Scientist: The starting design is a 94-residue helical minibinder against a FIMAH domain-containing protein from Bacillales.

Target: MTDLKTLVDDYAERGEIANDRAVHSLQVHLTAVERFEGQALADKVVKHMTSFIQLLDYQKEQGFMSEQAHAALKGEAEALMGQW

Starting design: NNKLKEKKKEEKDKKILIQQIENMLEDFKDESDDEEVAKIVKKIEKIIEKAKSLEKLLFFKHLIQKFYEIFLKDPHVDIKELLKELLKEIEKHQ

Predicted structure:
Amino acid sequence: MTDLKTLVDDYAERGEIANDRAVHSLQVHLTAVERFEGQALADKVVKHMTSFIQLLDYQKEQGFMSEQAHAALKGEAEALMGQW
Amino acid sequence: NNKLKEKKKEEKDKKILIQQIENMLEDFKDESDDEEVAKIVKKIEKIIEKAKSLEKLLFFKHLIQKFYEIFLKDPHVDIKELLKELLKEIEKHQ
């Protein structure tokens, strides 16, 4: 999980995610995933990874997120979710 | 057609926000066996269902997210008292 959180911050520093509120909402979802990974609660991990992906799509549609950031973050999220 | 496309996008956006709110509220409810916690969650859900505008749903989503972050980061939080405070704030902006 730490790698995906870092990737979000990296794209934010590059200016590829438009604002702090958008970045913060993504990080809250990943913090939820991290907590439930620690509890081995697969259903909650998948739930919050799915909602994270929905949020990525939303932020791209709103113009808050570059296509490059969206593709990279979504790919990593899907790969992680597939392990569960 | 442009108005229809905008209306469909607005309804899609509302569904996304409602789903994110419900995911957080479900975690609050699942954290406690206390029936009072379940009642508070239900009251919040009813208020969210009555919210008609995207702007109000965004406001409620961010407010709930603030309290949810406290829950995620503090293993000793009193979930009932946290939710009482959240409900009070939600009702203020109803």

How does it sit?

Colleague: Binder helix 1 runs along the target's K44, K47, Y58 and E61, while helix 3 covers the target's stretch from R21 to R35. All structures and binding effects here are computed, with nothing measured. Each variant is compared with the reference, the best design so far.

Scientist: In helix 3, Q65 hydrogen-bonds to target S25 and rests against it and V28. What does Q65M do?

Colleague: Predicted binding is reduced. Methionine still touches both but loses the hydrogen bond, and binder K61 loses its own to S25. An all-greasy side chain probably suits this partly polar spot poorly.

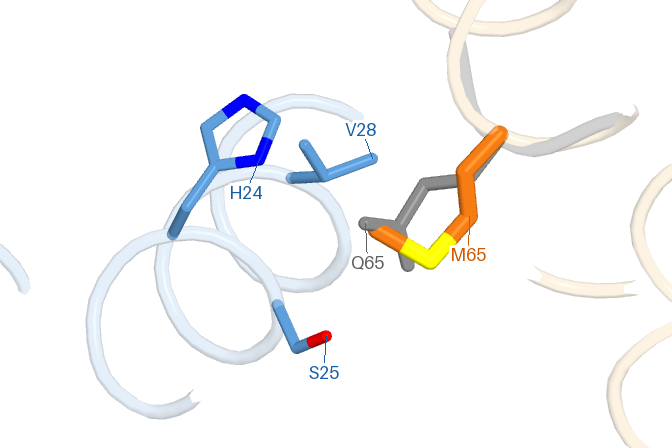
Q65M beside target H24, S25 and V28, with the old side chain gray, the new one orange and target residues blue. Here and below, any dashes link polar atoms that lie close in one sampled model; the discussion ignores those that don't recur across predictions.

Scientist: E26, in helix 1, forms a salt bridge with target K47. What about E26A?

Colleague: That is predicted to be deleterious. Alanine hardly reaches K47, and hydrogen bonds from binder N23 and Y68 also disappear. The charge pair likely helps hold the helix in place.

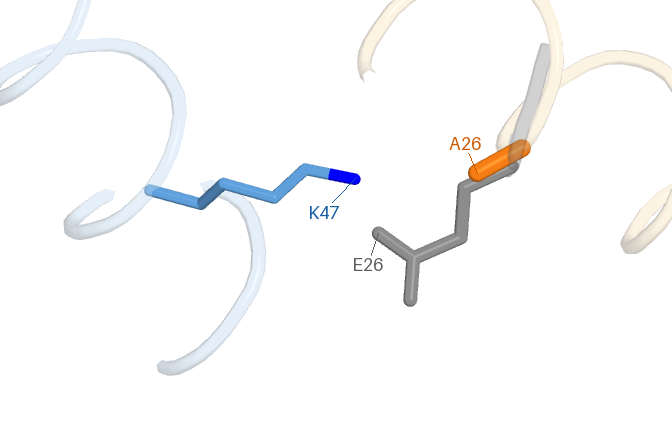
E26A with target K47.

Scientist: Y68, in helix 3, lies against target V28 and A32 and hydrogen-bonds to H48. How does Y68L fare?

Colleague: Predicted binding is greatly reduced. Leucine keeps only V28, and the binder shifts on the target. It presumably lacks the reach and polar tip to span this site.

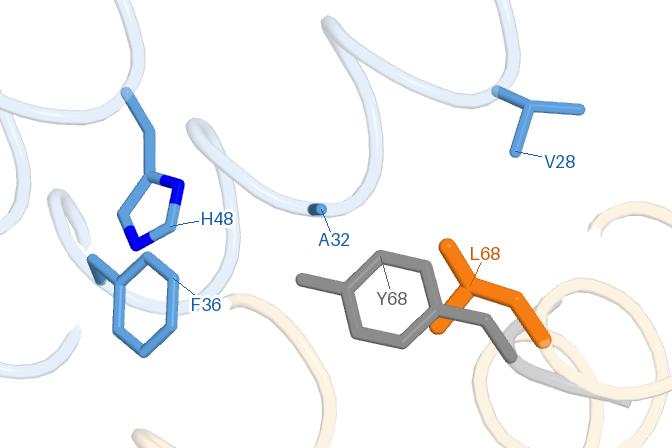
Y68L among target V28, A32, F36 and H48.

Scientist: And Y68N, at that same tyrosine?

Colleague: It is predicted to be strongly deleterious. The binder's placement becomes too uncertain to read contacts from. Both replacements suggest that the site needs tyrosine's ring and hydroxyl, though they don't separate the two.

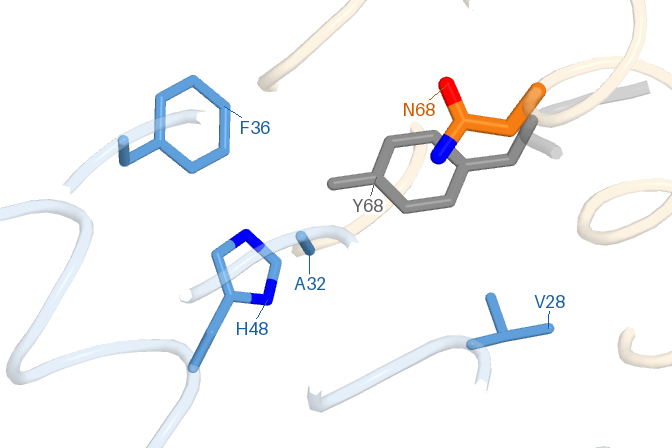
Y68N laid onto the earlier design's pose, with target V28, A32, F36 and H48.

Scientist: D13, in helix 1, touches target Y58, hydrogen-bonds to Q62 and sits near the like-charged E61. What happens with D13K?

Colleague: Predicted binding is reduced. Lysine keeps Y58 and removes the like-charge pairing, but gains no salt bridge and loses the bond to Q62. That loss may outweigh the relief.

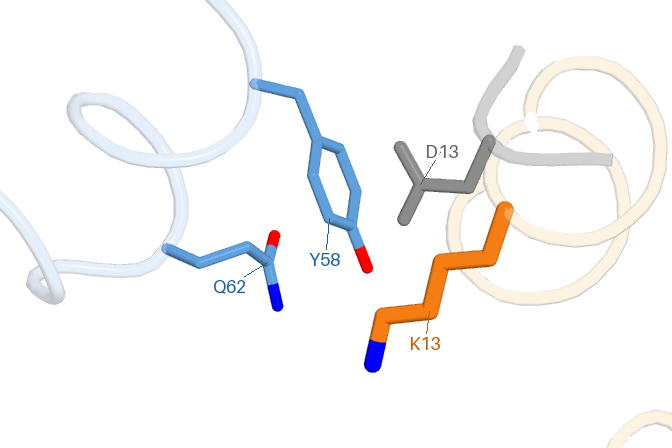
D13K with target Y58 and Q62.

Scientist: Q20, also in helix 1, hydrogen-bonds to target H29 and the backbone of S51. What about Q20F?

Colleague: The replacement is predicted to be beneficial, and this variant becomes the reference. Phenylalanine gives up those bonds and settles against target Q54 and L55. Burying nonpolar surface there appears to be worth more.

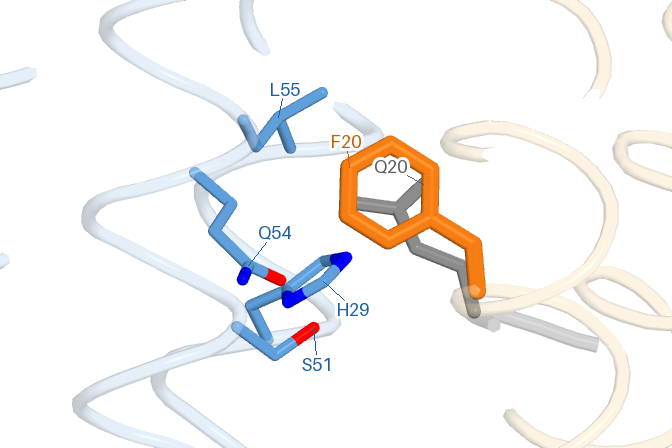
Q20F among target H29, S51, Q54 and L55.

Scientist: Binder H62, in helix 3, leans on target R21. How does H62G do?

Colleague: Predicted binding is essentially unchanged, so the reference stays. Glycine makes no lasting contact, which suggests that touching R21 contributes little.

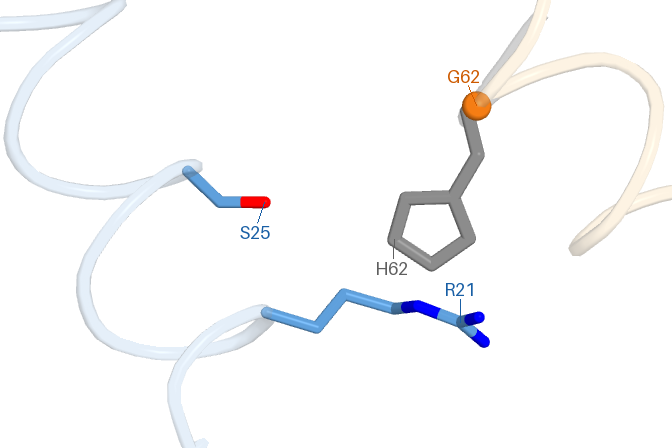
H62G with target R21 and S25.

Scientist: E6, early in helix 1, has no persistent target contact. And E6A?

Colleague: It is predicted to be neutral and is not kept. Alanine is also clear of the target, so there is probably little to gain or lose.

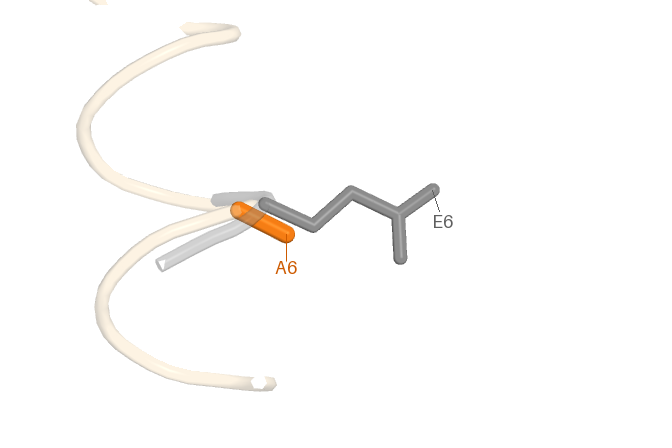
E6A, with no target residue close enough to draw.

Scientist: Back to binder Q65, against target S25 and V28. What does Q65R do?

Colleague: Predicted binding is sharply reduced. Arginine still hydrogen-bonds to S25 and touches V28, so the contacts don't explain so large a drop. With methionine also faring worse, glutamine's size and uncharged polar end may both matter.

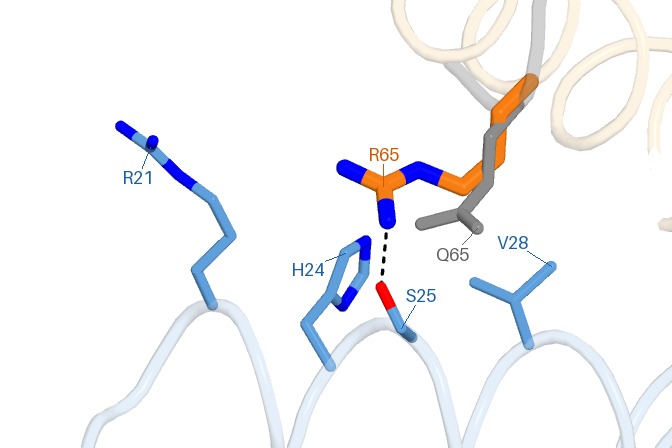
Q65R among target R21, H24, S25 and V28.

Scientist: K12, in helix 1, makes a salt bridge with target E61. What about K12R?

Colleague: The predicted effect is neutral, and lysine stays. Arginine forms the same bridge, so either positive side chain seems to serve.

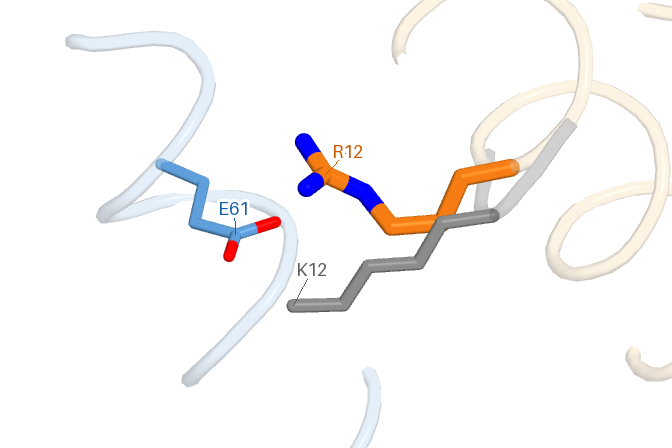
K12R with target E61.

Scientist: Binder K61, in helix 3, hydrogen-bonds to target S25. How does K61Y fare?

Colleague: Predicted binding is improved, giving a new reference with F20 and Y61. Tyrosine rests on S25 and hydrogen-bonds to target H29. Binder Q65 and L72 also gain hydrogen bonds, although I16 loses touch with target Y58. The rigid ring may seat helix 3 better while supplying H29 with a partner.

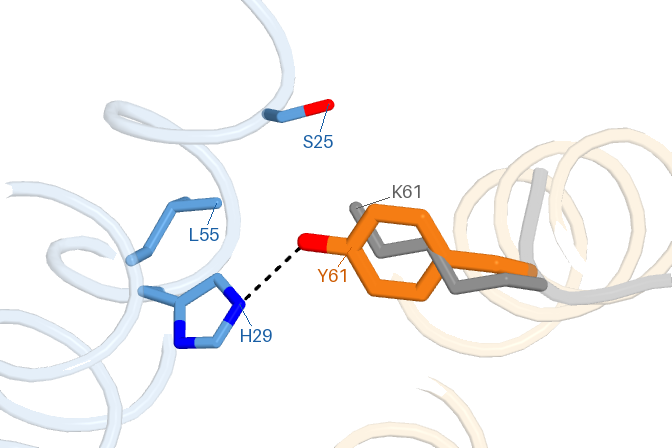
K61Y with target S25, H29 and L55.

Scientist: Next door is binder H62 again, against target R21. What about H62F?

Colleague: This one is predicted to be neutral and is left out. Phenylalanine keeps the R21 contact, while a few contacts from other binder residues fade. Since glycine is tolerated too, the side chain here seems to matter little.

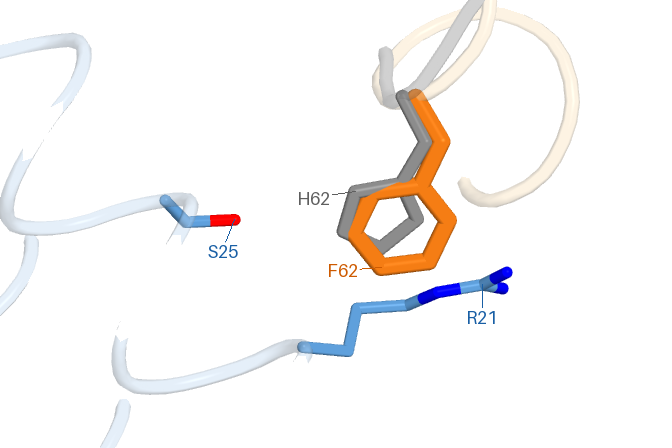
H62F with target R21 and S25.

Scientist: L72, in helix 3, nestles against target T31, A32 and R35, with a backbone hydrogen bond to R35. And L72S?

Colleague: The prediction is deleterious. Serine only grazes those residues, and binder Y68 loses its hold on target V28 and H48. Leucine's nonpolar bulk probably fills this patch and steadies the tyrosine one turn away.

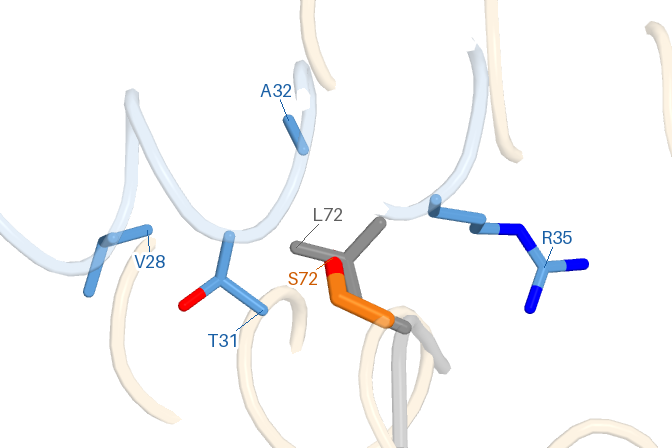
L72S among target V28, T31, A32 and R35.

Scientist: H93, in helix 4, makes no regular contact with the target. What does H93N do?

Colleague: Predicted binding is about the same, and the reference stands. Asparagine doesn't engage the target either, which likely explains it.

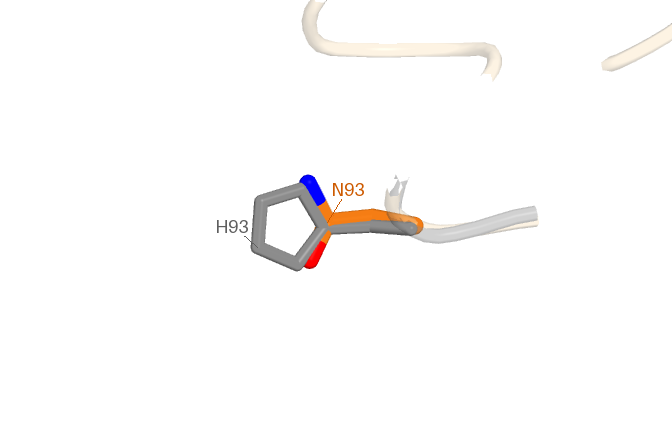
H93N, with no target residue near enough to draw.

Scientist: L17, in helix 1, also lacks a lasting target contact. How about L17F?

Colleague: It is predicted to be beneficial and joins the reference. Phenylalanine reaches target L55 and Y58, while binder K9 takes over from D13 in hydrogen-bonding to target Q62. The larger ring plausibly extends the nonpolar patch that F20 covers.

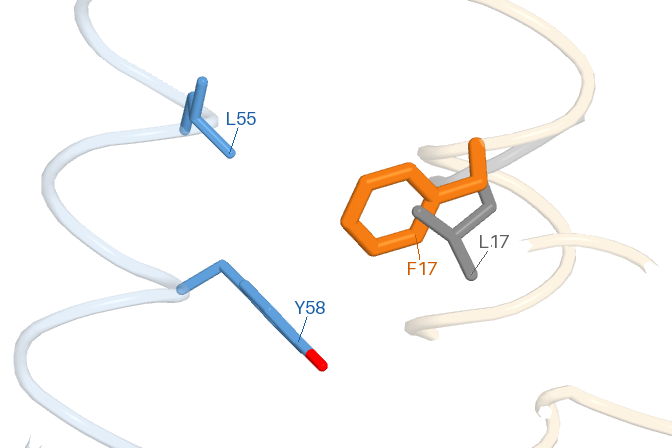
L17F with target L55 and Y58.

Scientist: E31, in helix 1, forms a salt bridge with target R35. What happens with E31H?

Colleague: Predicted binding is effectively unchanged, so glutamate stays. Histidine merely brushes R35, suggesting that this bridge is dispensable, perhaps because binder F71 and L72 also engage that arginine.

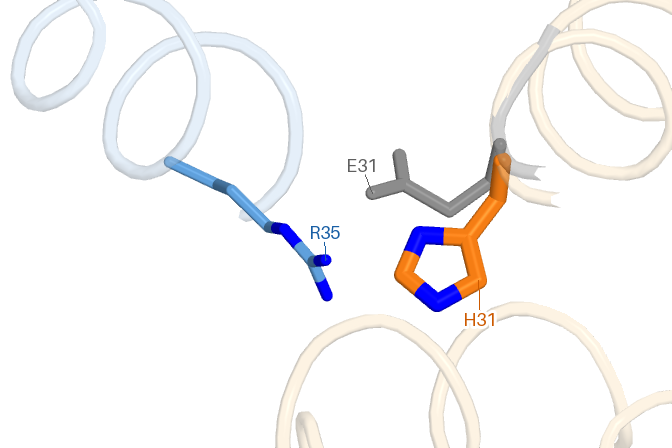
E31H with target R35.

Scientist: Which design is best overall?

Colleague: The one carrying L17F, Q20F and K61Y. Its predicted binding is greatly improved over the start, and its interface is modelled with confidence.

Final design: NNKLKEKKKEEKDKKIFIQFIENMLEDFKDESDDEEVAKIVKKIEKIIEKAKSLEKLLFFYHLIQKFYEIFLKDPHVDIKELLKELLKEIEKHQ

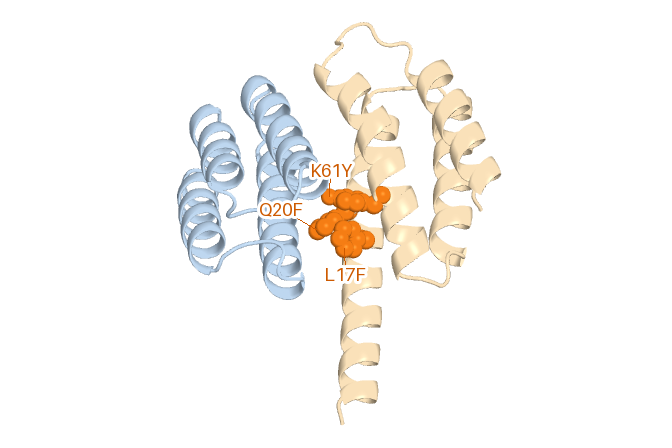
The final complex, with the target pale blue, the binder pale orange and side chains that differ from the start as orange spheres.

Scientist: So what does this target want from a binder?

Colleague: The predictions favor aromatic rings at binder positions 17 and 20, covering the target's surface around L55 and Y58, and tyrosine at 61, reaching target H29. Further along helix 3, they favor glutamine at 65 against target S25, tyrosine at 68 spanning V28, A32 and H48, and a bulky nonpolar residue such as leucine at 72. In helix 1, they favor an acid at 26 facing target K47, and aspartate over lysine at 13.

Binder positions 6, 12, 31, 62 and 93 tolerate the replacements tried. The changes to avoid are shrinking the side chains at 26, 68 or 72, putting methionine or arginine at 65, and reversing the charge at 13 just because a like charge lies nearby.